# Designing a minibinder against a Moraxella TNase-like protein

The target is a TNase-like domain-containing protein from Moraxella, possibly a single domain of it. Its binding site consists mostly of helices, with neighboring loop and strand residues.

Target sequence: MQSNPSDDTNAITCRIVGISDGDTATCLDKQNQQLKIRFAQIDAPEKGQDFGQAAKKQLSELIFDKQVALAVHDKDRYGRTVAEVFVDGKNVNKLMVATGYAWAYRAYMTDSDYLLLETQAKSQGIGLWSAPNPIYPEDYRKAKKTN

Starting 68-residue minibinder: QILAGLDPGMSPGEVVREVVLAYVRTGDGEEVLREFREFIARRRAALPSSDNEKLRRSVDSLSLVFLQ

Co-folded model of the target and the binder:
């Protein structure tokens, strides 16, 4: 059973006002201040990577202009809030993996549901798994740096 | 009917996407999954293909999220 961040004293609620890519969004809190959100435990295709625009569109359809609750894991070195994101108690991070628009981010994941959801999306050949040999975003980023 | 728009000719990806959006829209994971199973049964009768088994298996994975 997954805890609902709206019941947590450390929960943050905000309205999604921007989608940057499949694992990054911007919301406004109750003081109209912007929070940059990095979706915890998942890794979505990069903007220039195959399926990058599709992943962005999928995330937008799930959360754009909606009130969300954040289960905050950390704040990264860029000032982004690293969180699991919930719309009405529904874990959007897991839905992105389940629909084949993000990988389980094995280096940082602690919830084994992410790996199971990824494995099922891969076996069904959906989303990014409809293509042969999809490239992990981490590997795509490394390849760009070594140009 | 929550999933009235599903069509047997849709790809597995299109179906799963619509099922997830319906879950987000309605919040009724049990009813969405029940209608999804019914759709798969109708699709199997109308369009025999290996995609039907892929869809059936996605019921299991989506249940992990929908029925928590």
């Amino acid at each position: 059973m997954q805890s609902n961040p709206s019941d947590d004293t450390n929960a943050i609620t905000c309205r999604i006002v921007g989608i940057s890519d499949g694992d990054t969004a911007t919301c406004l809190d109750k003081q109209n201040q912007q929070l940059k959100i990095r979706f915890a435990q998942i890794d979505a295709p990069e903007k220039g990577q195959d399926f990058g625009q599709a992943a962005k569109k999928q995330l937008s359809e799930l959360i754009f202009d909606k009130q969300v609750a954040l289960a905050v894991h950390d704040k990264d070195r860029y000032g982004r809030t690293v969180a699991e994101v919930f719309v009405d108690g529904k874990n959007v991070n897991k839905l992105m993996v389940a629909t084949g628009y993000a990988w389980a981010y094995r280096a940082y994941m602690t919830d084994s549901d992410y790996l199971l959801l990824e494995t099922q999306a891969k076996s069904q050949g959906i989303g990014l798994w409809s293509a042969p040999n999809p490239i992990y975003p981490e590997d795509y980023r490394k390849a760009k740096k070594t140009n | 009917q929550i999933l009235a728009g599903l069509d047997p000719g849709m790809s597995p990806g299109e179906v799963v996407r619509e099922v997830v959006l319906a879950y987000v829209r309605t919040g009724d994971g049990e009813e969405v999954l029940r209608e999804f199973r019914e759709f798969i049964a109708r699709r199997r009768a109308a369009l025999p293909s290996s995609d039907n088994e892929k869809l059936r298996r996605s019921v299991d994975s989506l249940s992990l999220v929908f029925l928590q």

The binder meets the target through helices 1 and 3. All structures and effects on binding are computed from a model of the interface, not measured. Each candidate is compared with the parent sequence, the best design so far, and substitutions always refer to the binder.

## The contact faces of helices 1 and 3

V16→L/K54→D/L62→A/F66→Y is expected to be a weaker binder than the starting design. In the parent, V16 rests against target T99 and I126, and K54 against target Q124, while L62 and F66 only graze the surface. The candidate cannot be placed reliably, so its contacts offer no explanation.

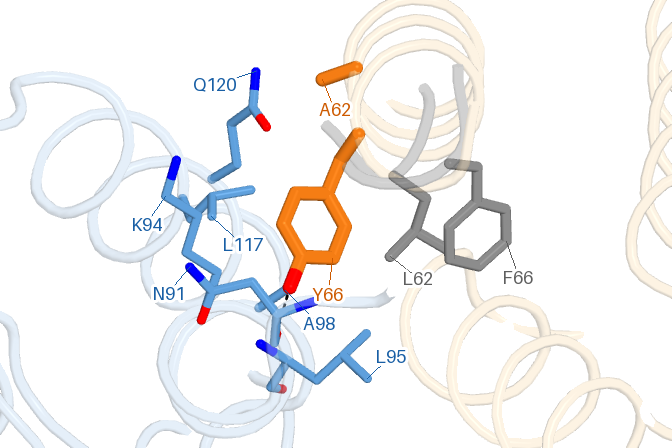
F66→Y and L62→A near target L95 and A98, with old side chains gray, new ones orange and target residues blue. Dashes in these pictures mark polar contacts in a single prediction; some don't hold up in repeat predictions, and the text doesn't count them.

L21→R/K54→H scores about level with the parent sequence, which is retained. Arginine replaces leucine's packing against target E61 with a salt bridge. Histidine keeps the contact with target Q124 and adds a hydrogen bond to its backbone. These polar bonds may only repay the cost of shedding water.

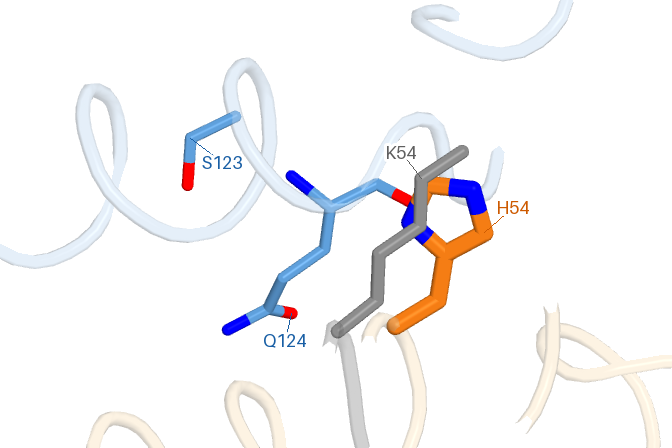
K54→H beside target S123 and Q124.

L62→K/L64→K is predicted to be harmful. Binder L64 normally lies against target L116, and binder L62 brushes target A98. No reliable complex emerges with the lysines, plausibly because charged groups suit these nonpolar neighbors poorly.

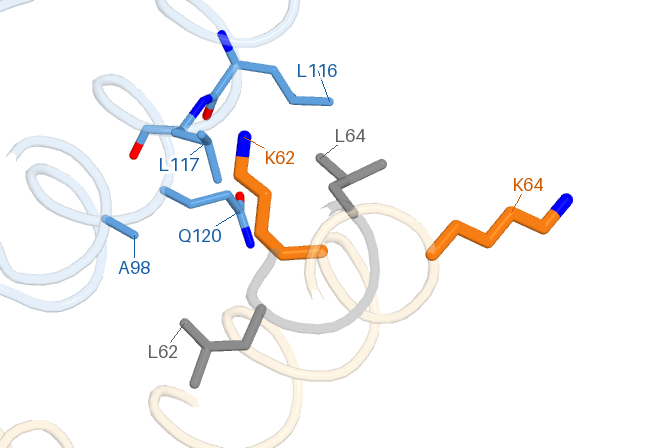
L62→K/L64→K laid onto the parent's pose, near target A98, L116, L117 and Q120.

R17→G/Y23→K/G27→K/L62→F scores below the parent sequence. Glycine removes the salt bridge from binder R17 to target E61, and lysine replaces the Y23 ring that lies against target K90 and L95. Both new lysines could also repel target K90, although the candidate's placement is too uncertain to tell.

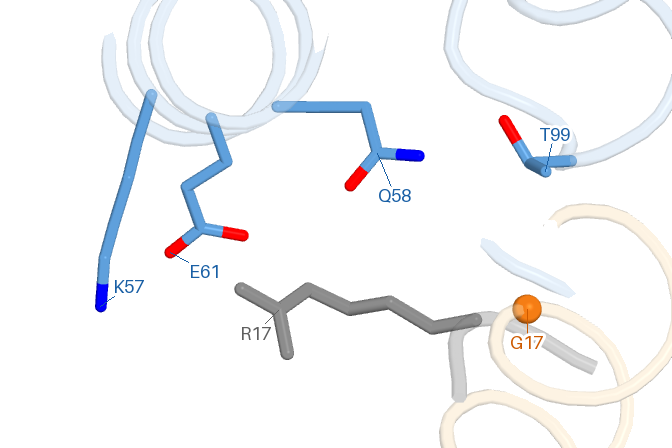
R17→G near target K57, Q58, E61 and T99.

Y23→E/G27→Q is predicted to be harmless, but is not adopted. Glutamate trades tyrosine's contact with target L95 for a salt bridge to target K90, and Q27 reaches target D88. Meanwhile binder V24 loses its packing against K90, so gains and losses may cancel.

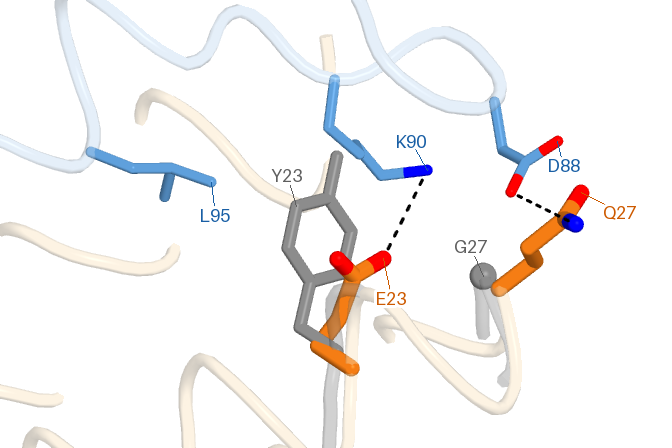
Y23→E/G27→Q beside target D88, K90 and L95.

With V20→I/V24→L/L64→F, the design is expected to be a weaker binder. The parent's V20 sits against target L95 and T99, V24 against target K90, and L64 against target L116. Every replacement is hydrophobic but larger, and no dependable binding mode results. Crowding under helix 1 is one possible cause.

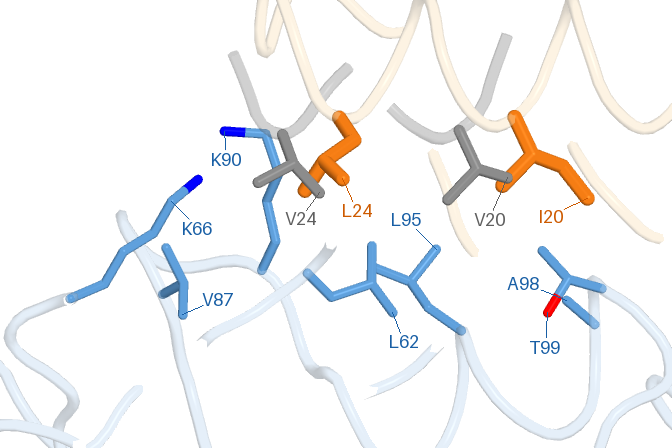
V20→I and V24→L among target L62, V87, K90, L95 and T99.

R57→I/V65→A leaves predicted binding about unchanged, and the parent sequence stands. Isoleucine settles against target Q124, which arginine only skimmed, while alanine gives up most of valine's contact with target L95 and L117. One change may offset the other.

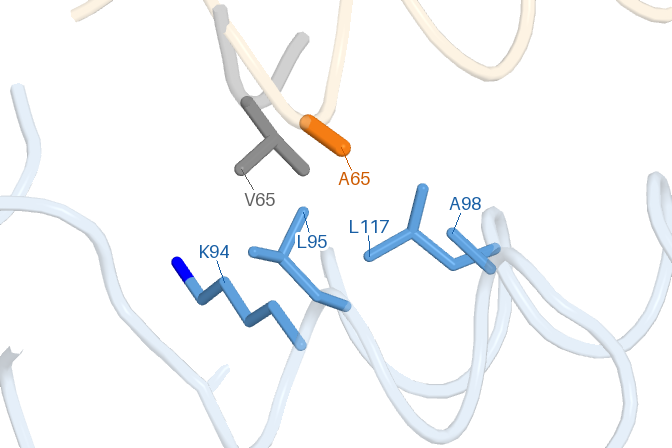
V65→A opposite target K94, L95, A98 and L117.

V20→A/R57→E scores far above the parent sequence, and both substitutions are carried forward. Alanine makes only light contact with target L95 and T99, where valine packed, and glutamate forms a new hydrogen bond to target S123. Elsewhere, binder V24 gains packing against target V87, and binder S61 a hydrogen bond to target Q124. A smaller residue at position 20 may let both helices seat better, but its contribution cannot be separated from that of E57.

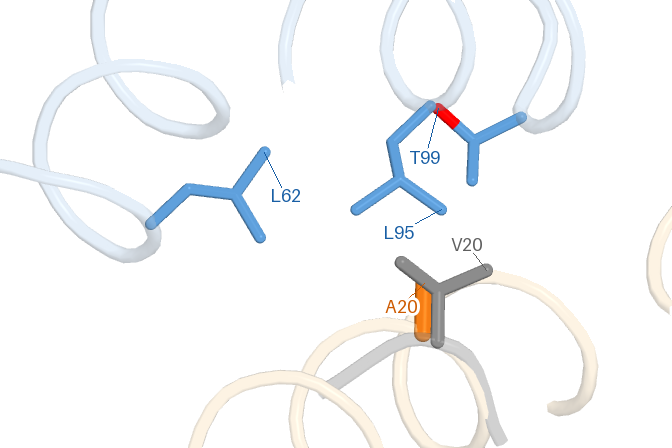
V20→A facing target L62, L95 and T99.

## The ends of helix 1 and the neighboring helix 3 surface

P12→E/V24→D is predicted to be very harmful relative to the new parent sequence. There, V24 nestles against target L62 and V87 while its backbone hydrogen-bonds to target K90, and P12 hardly reaches target I126. The candidate has no convincing placement. Burying aspartate's charge against hydrophobic side chains is a likely cost, even with lysines nearby.

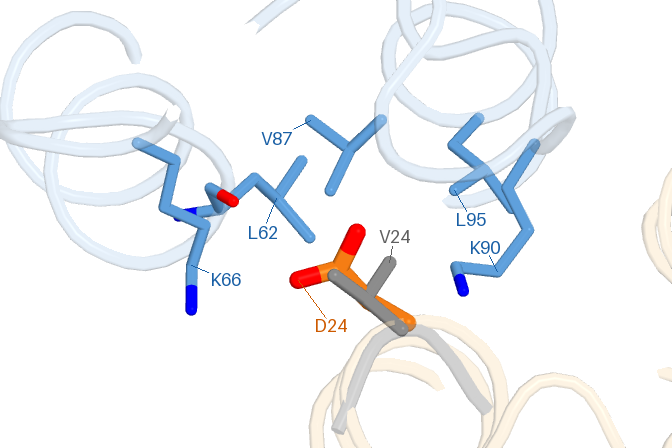
V24→D laid onto the parent's pose, among target L62, K66, V87 and K90.

P12→D/V16→I/K54→I scores far below the parent sequence. I16 preserves the packing against target T99 and I126, I54 still meets target Q124, and D12 finds no lasting partner. The backbone hydrogen bond from binder V24 to target K90 disappears, but the contacts do not explain so large a drop.

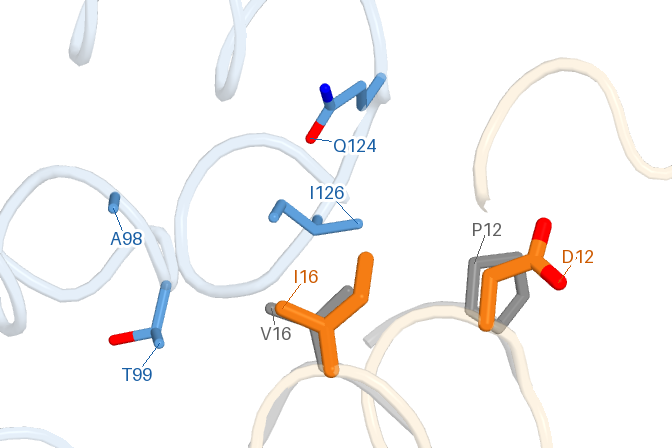
V16→I and P12→D near target T99, Q124 and I126.

Y23→E/V24→T is predicted to be neutral and is not kept. E23 again exchanges contact with target L95 for a salt bridge to K90. Threonine still lies against target L62, loses V87, and hydrogen-bonds to target K66, while the backbone of binder G27 takes over the bond to K90. Threonine is branched like valine and similar in size, which may explain why it is tolerated.

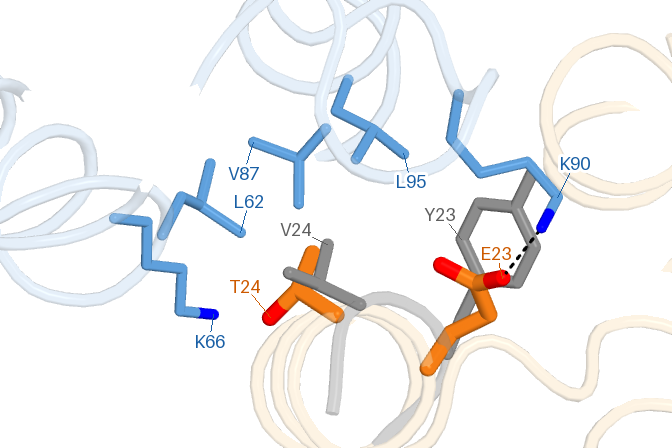
Y23→E/V24→T beside target L62, K66, V87, K90 and L95.

P12→D/S61→G/F66→L is expected to be a much weaker binder. Glycine gives up serine's packing against target Q120 and its hydrogen bond to Q124, and may also loosen helix 3. D12 now bonds to target Q124 and L66 adds contact with target K90, yet binder Y23 and L64 lose target L95 and L116, respectively. The new contacts apparently cannot make up for losses on both helices.

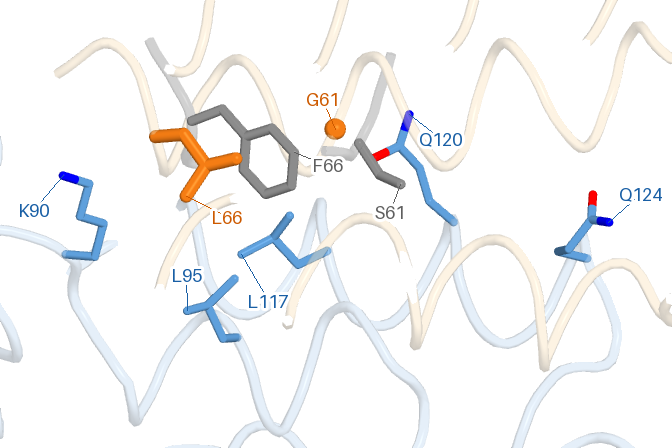
S61→G and F66→L near target K90, L95, Q120 and Q124.

For V16→T/S58→V/F66→L/Q68→Y, the prediction is a much weaker binder. Threonine puts a hydroxyl where V16 meets target T99 and I126, and valine cannot reproduce the hydrogen bond from binder S58 to target Q124. Either polarity mismatch could matter, but there is no trustworthy complex to distinguish them.

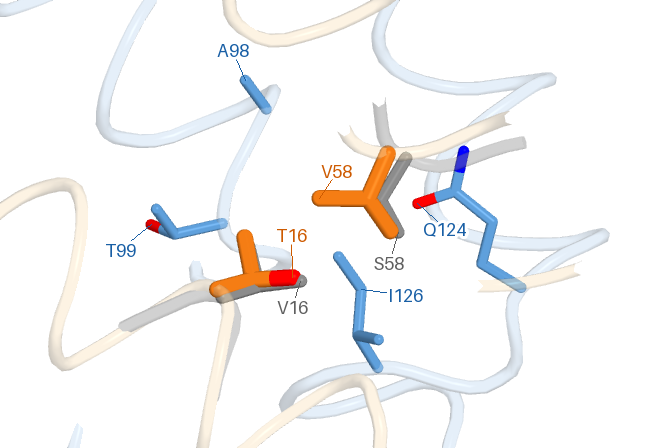
V16→T and S58→V beside target T99, Q124 and I126.

## The end of helix 3 and positions around the interface

L21→V/R44→A/L64→F is predicted to be helpful and becomes the parent sequence. Phenylalanine meets the same target residues as leucine, D113, L116 and L117, perhaps covering them better with its broad ring. V21 largely withdraws from target E61 and L62, and position 44 stays off the interface. Binder V24 loses its backbone bond to target K90, suggesting that this bond is dispensable. L64→F also appeared in an earlier, lower-scoring combination, so it does not guarantee a gain.

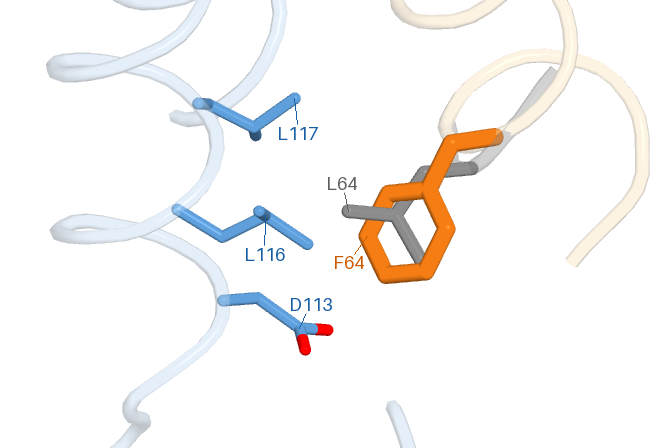
L64→F against target D113, L116 and L117.

G5→D/E18→R/E30→P/V65→L scores above the parent sequence and replaces it. Only position 65 touches the target steadily, with leucine, like valine, meeting target K94, L95 and L117. The longer side chain may fill this patch better, even as binder F66 loses contact with L95. The other substitutions could act through the binder's fold or charge, so the cause remains open.

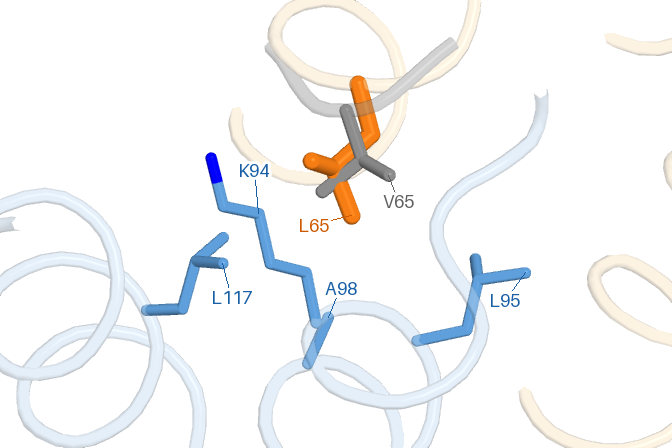
V65→L facing target K94, L95, A98 and L117.

## The target-facing side of helix 1

P12→F/V24→E/Q68→D scores far below this parent sequence. The parent's V24 is now surrounded by target L62, K66, V87 and K90, whereas P12 and Q68 make little or no contact. The candidate's position is unresolved. Glutamate might seem a good partner for the lysines, but its length and charge probably fit poorly between the hydrophobic residues.

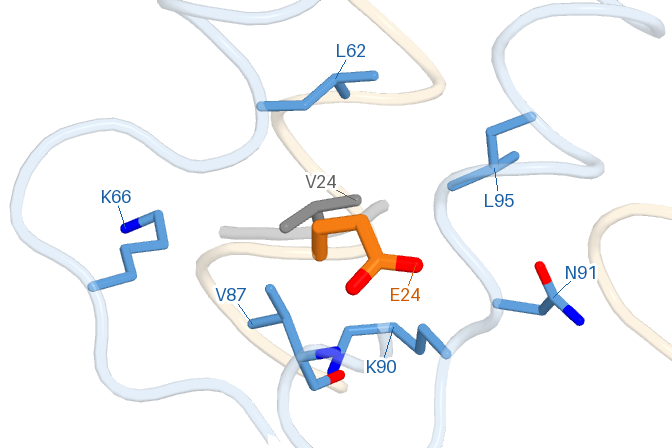
V24→E laid onto the parent's pose, among target L62, K66, V87 and K90.

R17→V/V24→Q is predicted to be strongly harmful. Binder R17 lies along target Q58 and Y101 and pairs with E61, and valine has neither the reach nor the charge to do the same. Glutamine brings a longer, polar side chain into the space held by V24. With no reliable complex, either change could be responsible.

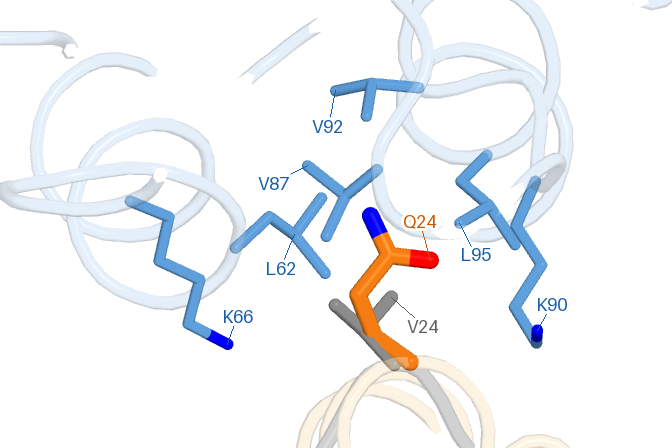
V24→Q near target L62, K66, V87 and K90.

A20→M/K54→N/S58→L is expected to be a far weaker binder. In the parent, A20 lightly touches target Q58, L62, L95 and T99, so methionine may not have room. The other substitutions disturb hydrogen bonds from binder K54 to the backbone of target S123 and from binder S58 to target Q124. No clear binding mode survives to separate these effects.

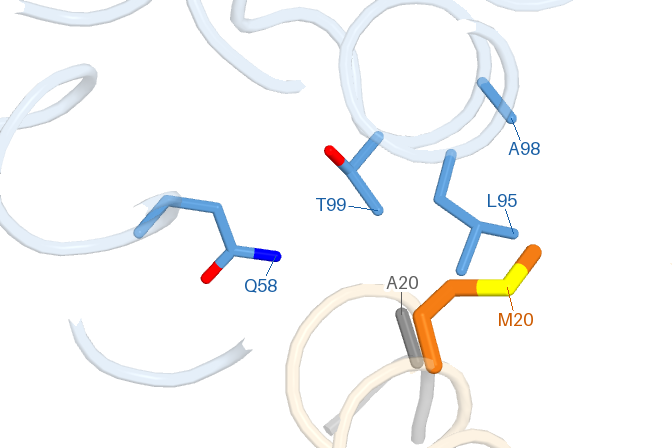
A20→M facing target Q58, L95, A98 and T99.

P12→V/R17→K/A20→P/Y23→R scores far below the parent sequence. Proline at position 20 is likely to distort helix 1. Lysine keeps the charge of R17 but may not match its fit along target Q58, E61 and Y101, and R23 puts a positive charge where tyrosine met target K90 and L95. These remain inferences, since the candidate cannot be positioned with confidence.

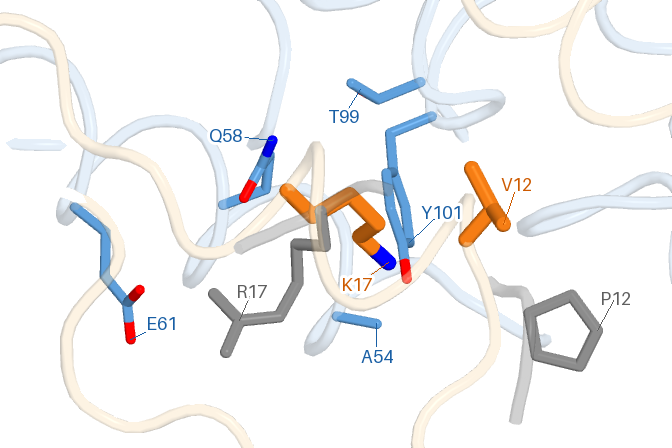
R17→K and P12→V laid onto the parent's pose, with target Q58, E61, T99 and Y101.

## The whole interface

The best design carries G5→D/E18→R/V20→A/L21→V/E30→P/R44→A/R57→E/L64→F/V65→L. It is expected to be a far stronger binder than the starting design, and its interface is predicted with confidence.

Final sequence: QILADLDPGMSPGEVVRRVAVAYVRTGDGPEVLREFREFIARRAAALPSSDNEKLRESVDSLSFLFLQ

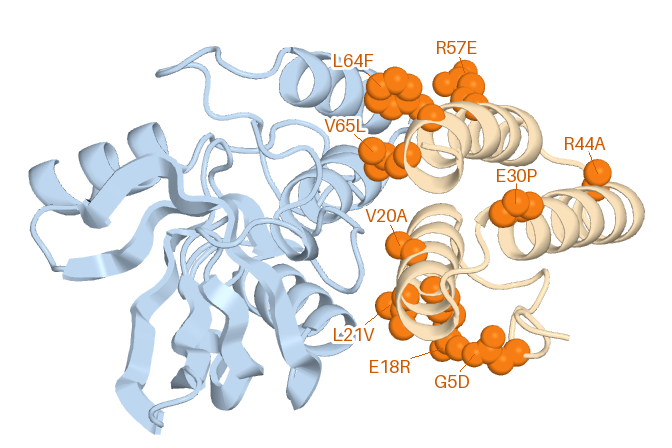
The final complex, with the target pale blue, the binder pale orange and side chains that differ from the start as orange spheres.

On binder helix 1, the predictions favor compact side chains: valine at 16 against target T99 and I126, alanine at 20, and valine at 24 against target L62, K66, V87 and K90. Beside them, arginine at 17 supplies length and positive charge for target E61, and tyrosine at 23 covers target K90 and L95. Glutamate at 23 is tolerated, including together with threonine at 24.

On helix 3, they favor a polar stretch followed by a hydrophobic one. Binder K54, E57, S58 and S61 hydrogen-bond to target S123 or Q124. In the final complex, binder F64 rests against target D113, and binder L65 against target K94, L95 and L117.

The predictions argue against bulk or proline at binder position 20, larger or charged residues at 24, positive charge at 23 or 64, and loss of R17 or of the serines at 58 and 61. Because every candidate changes several residues, these preferences are patterns across combinations, and none is established for a substitution alone.